Nanobody variants against mouse Tldc2

Target, mouse TLD domain-containing protein 2 (Tldc2): MEDTLSGEEGEEEEEEEPAPAPAPQDPVEPQLTEASQVLGASEIKQLSLHLPPRVTGHPWSLVFCTSRDGFSLRRLYRQMEGHSGPVLLLLRDQDGQMFGAFSSSAIRLSKGFYGTGETFLFSFSPQLKVFKWTGHNSFFVKGDLDSLMMGSGSGQFGLWLDGDLYHGGSYPCATFNNEVLARREQFCIKELEAWVLS

Starting nanobody (VHH): EVQLLESGGGEVQPGGSLRLSCAASGFTFSDYEISWYRQAPGKQREWVSTIHSGGSTHYAESVKGRFTISRDNAKNTLYLQMSSLRAEDTAVYYCATEEYTLSGSTEVTTEYWGQGTLVTVKP

In silico complex, binder last:
Amino acid sequence: MEDTLSGEEGEEEEEEEPAPAPAPQDPVEPQLTEASQVLGASEIKQLSLHLPPRVTGHPWSLVFCTSRDGFSLRRLYRQMEGHSGPVLLLLRDQDGQMFGAFSSSAIRLSKGFYGTGETFLFSFSPQLKVFKWTGHNSFFVKGDLDSLMMGSGSGQFGLWLDGDLYHGGSYPCATFNNEVLARREQFCIKELEAWVLS
Amino acid sequence: EVQLLESGGGEVQPGGSLRLSCAASGFTFSDYEISWYRQAPGKQREWVSTIHSGGSTHYAESVKGRFTISRDNAKNTLYLQMSSLRAEDTAVYYCATEEYTLSGSTEVTTEYWGQGTLVTVKP
């Protein structure tokens, strides 16, 4: 009853349809260790095209999110301990706007501004806009106990977050020559995520 | 030195209410944000609620509208009023805070946790 094992004469043509080849992977397509609640797959892919080459191929690891860890900047700093960066901050506000920042290094308490010109701000409205370093100053990231700032000049911040990680603001600044990242200069956060791209 | 002690846990029927307390000592209570967390057996600890030193409050979606966090700075006590309790609220509840210290030019946080109080919502 077995035999058809040697019946290859008729089937080699079937080729049948070969199994589909694995789709070639875009070299900038990231692997996330879990799903983002801020960005969908399309937004992640668009954003990944603007990341520096040194993070290409590294997975994105979620180290903090407000729904899991709490609305607290101090808790964010705690969860960042032991990490050296780089970091993506992804925000969705109560109006549904998506925006954030890439930091060349970990988010931490600091006495002054730190980071490098790899740092940038971004927004989706709904098309991705990336605001890269202008070269006018080096005010990339500053972590105070009750506020986090990214980008500065003339007393305004490109991205400003309050210690409760609920209230925030965005103004054009000299560091990034950015637009306001949210719908308005002041916003309330629905979800904030911090991802390490090691 | 810093101590947090939870109380008020117990058994309750679905739909019932409990009030948890967290007595704090060893620090200036009014200067600190303080949070409730909970952990069911075999699950990861999850955030429940935070009250900041300025009085603003935030809640996990799973408890919003049913739980109320508050503080009494005169008594150095944090509270969690729980209402409309459900079976999935069964867990050990912890209060937690973070102390901020300056060490040389580096700023450091230290976590403090209570030992927890068990809440059981009977099926």

The site centres on target residues 66 to 81, where short helical segments flank a loop containing Phe71 and Ser72. Target Arg74, Arg75 and Arg78 form a basic patch, and Leu109, Leu145, Asp164 and Tyr166 lie in neighbouring loops. Numbering is sequential along each chain and follows no antibody scheme. All structures and outcomes described here are computed predictions, with no experimental confirmation. Each mutant is made from and compared with the baseline, the best design up to that point.

The first mutant combines Y100L and E111Q in the binder's CDR3. Tyr100 rests against target Leu109 and Leu145, while Glu111 forms salt bridges with target Arg75 and Arg78. Predicted affinity is essentially unchanged, and the starting design remains the baseline. Leu100 meets target Arg74 and Leu145, and Gln111 only grazes Arg75 and Arg78. Elsewhere, binder Leu102 reaches target Leu109 and binder His58 hydrogen-bonds to target Asp164, which may offset the lost charge pairing.

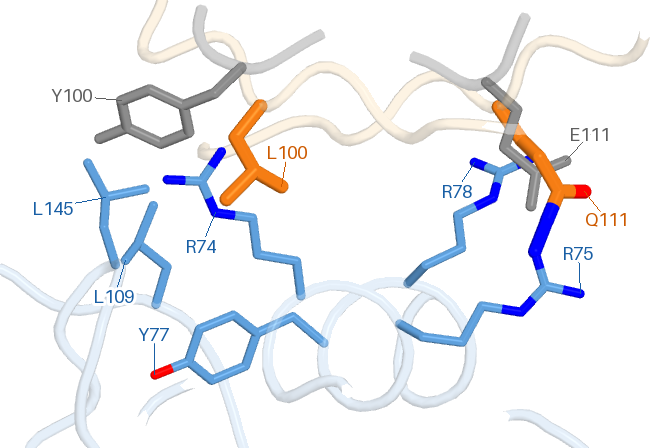
Y100L and E111Q near target Arg74, Arg75, Arg78, Leu109 and Leu145, with old side chains in gray, new ones in orange and target residues in blue. The close-ups each come from a single predicted structure, whose polar contacts are dashed; some don't hold up in repeat predictions, and the text doesn't count them.

In CDR2, H52Y is paired with H58W. His52 hydrogen-bonds to the backbone of target Phe71 and touches Ser72 and Asp164, and His58 lies against target Phe71 and Tyr166. This mutant is predicted to bind worse and is set aside. It cannot be placed reliably on the target, so its contacts are unknown. Enlarging both rings may crowd the area around Phe71, but the pair does not show which swap is responsible.

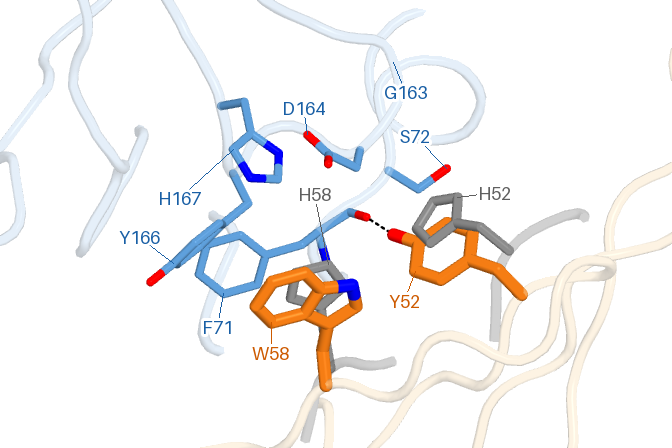
H52Y and H58W with target Phe71, Ser72, Asp164 and Tyr166.

The next mutant couples H52Y with E111D, replacing the histidine at the target's Phe71 backbone and the glutamate paired with its Arg75 and Arg78. Predicted affinity rises, and both swaps enter the baseline. Tyr52 keeps the backbone hydrogen bond and the Asp164 contact, Asp111 keeps the salt bridges, and binder Tyr37 now also leans on target Asp69. A shorter acid may pair with the arginines at less cost in flexibility, although neither swap is tested alone. Since tyrosine is acceptable at 52 here, suspicion for the preceding result falls on Trp58 or on the combination.

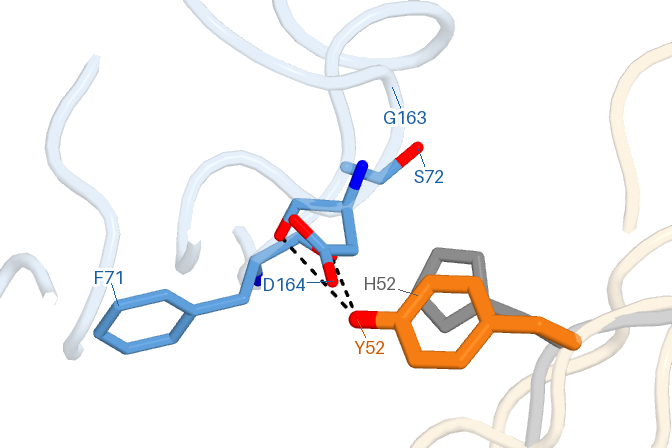
H52Y with target Phe71, Ser72 and Asp164.

E98N changes a CDR3 glutamate that lies along target Arg75 and forms a salt bridge with it. Predicted affinity falls sharply, and Glu98 stays. No dependable arrangement of the complex emerges. Asparagine can form hydrogen bonds but has no charge, so the likely cause is the loss of an acid facing the basic patch.

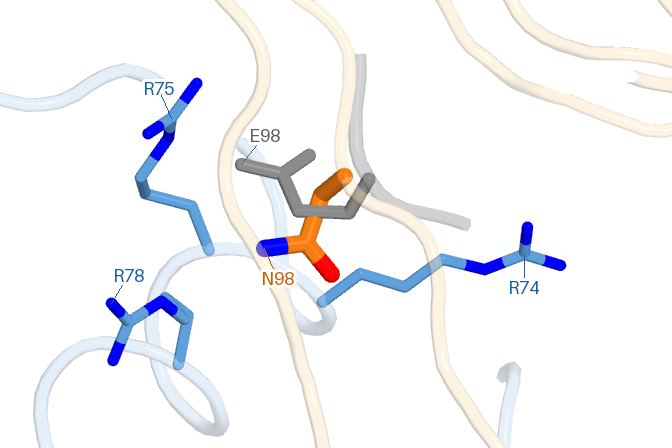
E98N with target Arg74, Arg75 and Arg78.

Further along CDR3, E107Y replaces a glutamate that touches target Leu109. The swap is predicted to be harmless but brings no clear gain, and it is not kept. Tyr107 touches the same leucine, while binder Thr109 gains contact with target Arg78 and binder Trp47 loses contact with target Asp69. The Leu109 contact seems not to depend on whether the side chain is acidic or aromatic.

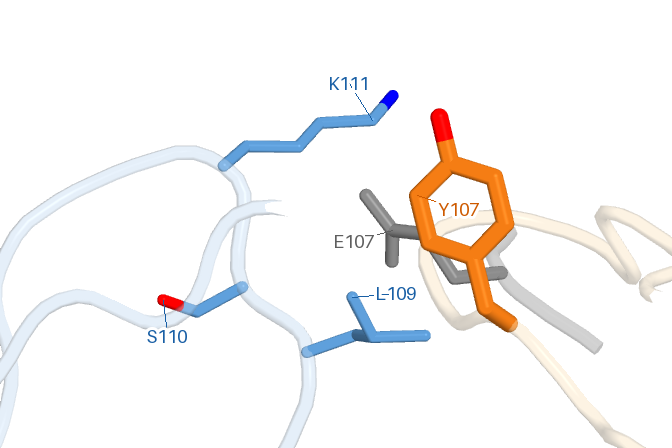
E107Y with target Leu109, Ser110 and Lys111.

Y52F and D111E are made together. Tyr52 contacts target Asp164 and bonds to the Phe71 backbone, and Asp111 pairs with target Arg75 and Arg78. The combination is expected to reduce affinity greatly, so the baseline stands. The modelled placement is too uncertain to supply contacts. Phenylalanine lacks the hydrogen-bonding group that histidine and tyrosine each offer, and Glu111 is compatible with the starting interface. The missing hydroxyl is therefore a plausible cause, though the longer acid may contribute.

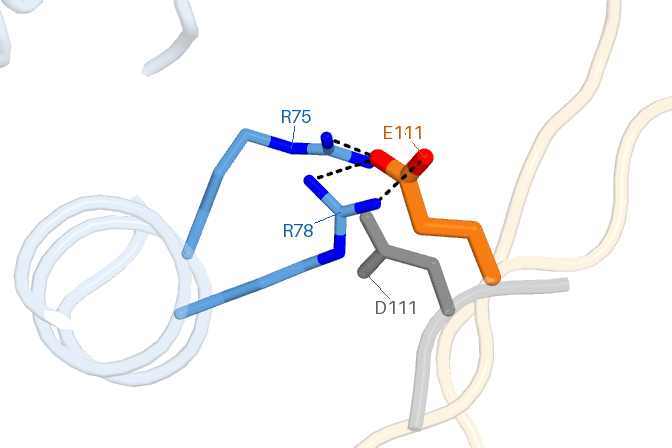
D111E with target Arg75 and Arg78.

E98D shortens by one methylene the binder glutamate that flanks and pairs with target Arg75. The mutant is predicted to bind much better and becomes the baseline. Asp98 retains the salt bridge without lying along the arginine, and binder Trp47 loses its contact with target Asp69. These contacts do not explain so large a gain. Aspartate and asparagine are nearly the same size, however, so their opposite outcomes suggest that charge is essential here and that the shorter acid positions it better.

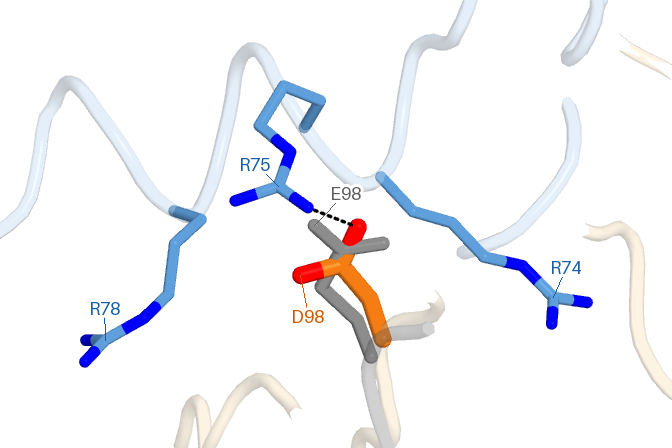
E98D with target Arg74, Arg75 and Arg78.

H58M exchanges the CDR2 histidine lying against target Phe71 and Tyr166. Predicted affinity holds about level, and His58 is retained. Met58 meets the same aromatic rings. Contacts also appear from binder Tyr37, Trp47 and Asp98 to target Arg75, Asp69 and Arg78, respectively, with no evident benefit. A flexible nonpolar chain apparently fills this space about as well as histidine.

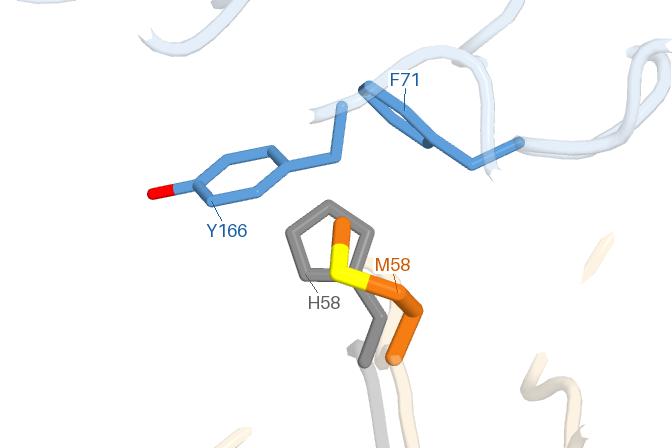
H58M with target Phe71 and Tyr166.

Another mutant carries H58D and D98Q, altering the histidine beside target Phe71 and Tyr166 and the aspartate paired with target Arg75. Together the swaps are predicted to be very harmful, and neither is kept. The nanobody has no well-defined position on the target. Neutralising residue 98 echoes E98N and could be enough, but an acid at 58 might also be repelled by nearby target Asp164.

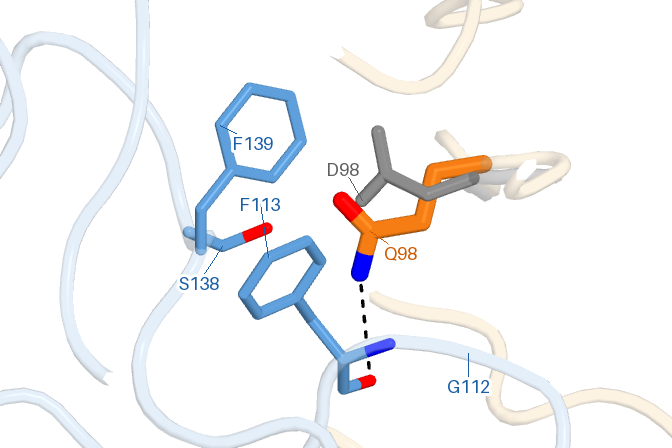
D98Q, with the previous binder superimposed on the new pose and target Gly112, Phe113, Ser138 and Phe139 drawn.

H58N is then combined with T109F. His58 still adjoins target Phe71 and Tyr166. Binder Thr109, in CDR3, hydrogen-bonds to target Glu81 in the starting design but has no consistent partner in the current baseline. The pair is expected to enhance affinity, and both swaps are carried forward. Phe109 nestles among target Arg74, Tyr77, Arg78, Glu81 and Leu109, whereas Asn58 scarcely reaches Phe71 and Tyr166. Binder Tyr100 gives up the packing and backbone hydrogen bond it has by now formed with target Arg74. The new ring probably helps by covering nonpolar surface, including the aliphatic stems of the arginines, but its effect is not separated from that of Asn58.

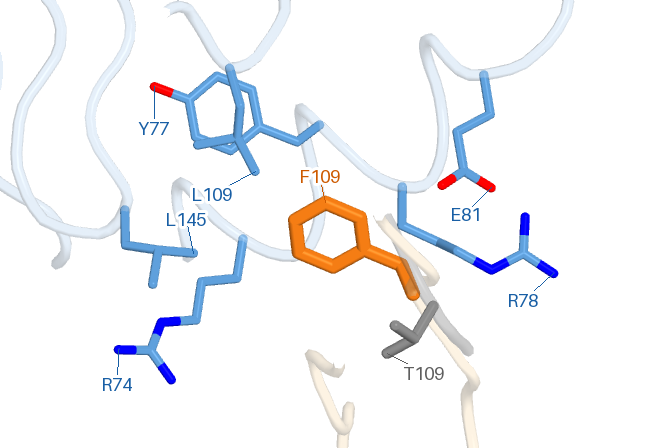
T109F with target Arg74, Tyr77, Arg78, Glu81 and Leu109.

N58H with D111K replaces the asparagine at the edge of target Phe71 and Tyr166 and the aspartate bridging target Arg75 and Arg78. Predicted affinity falls steeply, leaving the baseline as it is. There is no trustworthy model of the new contacts. Histidine at 58 is present in earlier baselines, so the likelier cause is the lysine, whose positive charge would face the arginines.

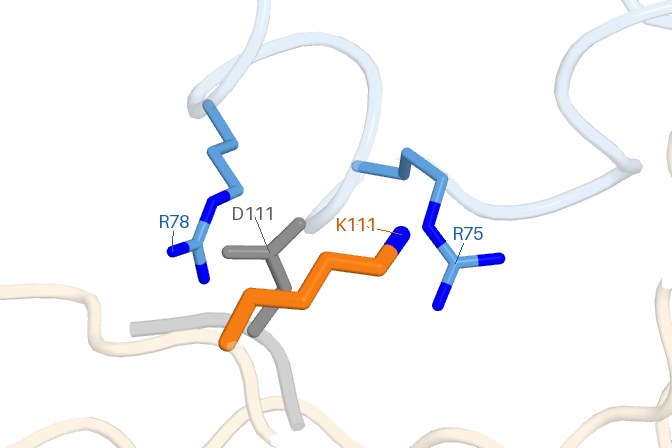
D111K with target Arg75 and Arg78.

N58L alone changes the binder asparagine that brushes target Phe71 and Tyr166. The mutant is predicted to bind about as well as the baseline and is not adopted. Leu58 makes fuller contact with the rings. Meanwhile target Arg75 gains packing and a hydrogen bond from binder Tyr37 but loses its salt bridge to binder Asp111. These changes may cancel, or contact at 58 may simply add little.

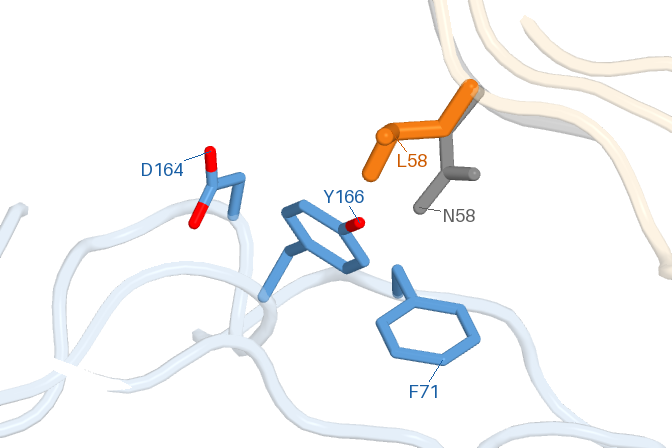
N58L with target Phe71, Asp164 and Tyr166.

N58F puts an aromatic ring in place of the same asparagine, with its faint contact to target Phe71 and Tyr166. The swap is expected to reduce affinity substantially, and Asn58 stays. Phe58 lies against target Asp164 and Tyr166 and misses Phe71. Binder Phe109 loses contact with target Glu81, while binder Trp47 regains target Asp69. A large rigid ring may not fit where leucine and methionine do, and may shift the nanobody, which would also fit the result for the Trp58 mutant.

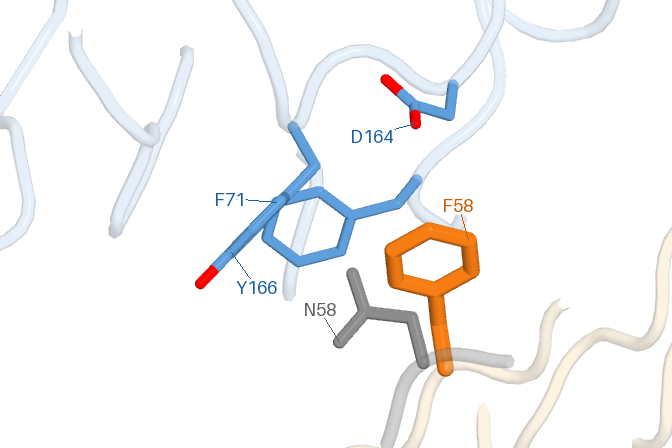
N58F with target Phe71, Asp164 and Tyr166.

Y52R replaces the CDR2 tyrosine that bonds to the backbone of target Phe71 and rests on Asp164. This mutant is predicted to bind far worse and is discarded. Arg52 still touches Asp164 and hydrogen-bonds with it and with the Phe71 backbone, so the local contacts do not explain the loss. Farther away, binder Tyr37 and Phe109 lose their packing against target Asp69 and Arg74, respectively, and target Lys190 pairs with binder Glu61 but also approaches the like-charged binder Lys64. Accommodating the long arginine may tilt the whole interface.

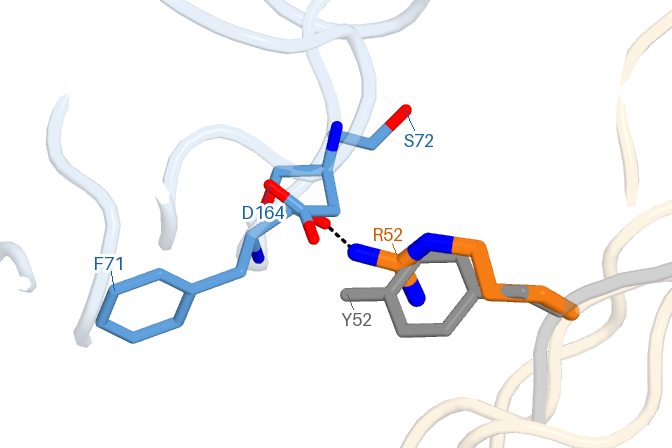
Y52R with target Phe71, Ser72 and Asp164.

The best design overall carries H52Y, H58N, E98D, T109F and E111D. It is predicted to bind far better than the starting nanobody, and its interface is modelled with confidence.

Final nanobody: EVQLLESGGGEVQPGGSLRLSCAASGFTFSDYEISWYRQAPGKQREWVSTIYSGGSTNYAESVKGRFTISRDNAKNTLYLQMSSLRAEDTAVYYCATDEYTLSGSTEVFTDYWGQGTLVTVKP

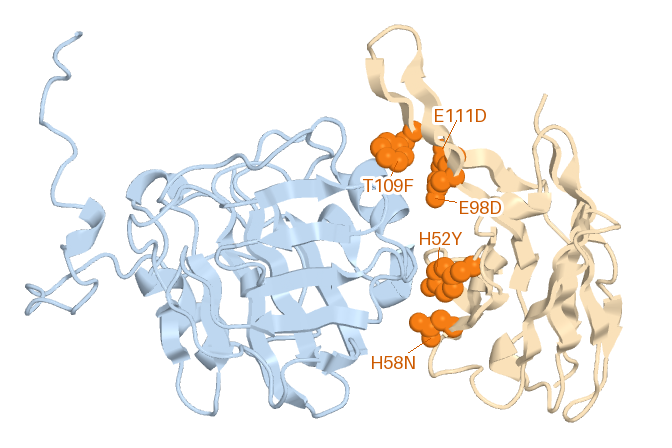
The final complex, with the target in pale blue, the nanobody in pale orange and the side chains that differ from the start as orange spheres.

Against this target, the predictions favor short acids facing the basic patch, with binder Asp98 at target Arg75 and binder Asp111 at Arg75 and Arg78. The evidence is strongest at 98, where swaps are tested singly. On the evidence of paired swaps, they also favor phenylalanine at binder position 109, beside target Tyr77, and tyrosine at 52, hydrogen-bonded to the target's Phe71 backbone. Binder Glu33, Tyr37, Gln44 and Trp47, which are never varied, complete the modelled interface along target residues 68 to 72.

There is more latitude at binder position 58, which accepts histidine, asparagine, methionine or leucine, and at 107, which accepts glutamate or tyrosine. Leucine at 100 and glutamine at 111 are tolerated together. The features to avoid are a neutral amide at 98, arginine at 52 and a large aromatic ring at 58, and probably also a positive charge at 111 or a ring that cannot hydrogen-bond at 52.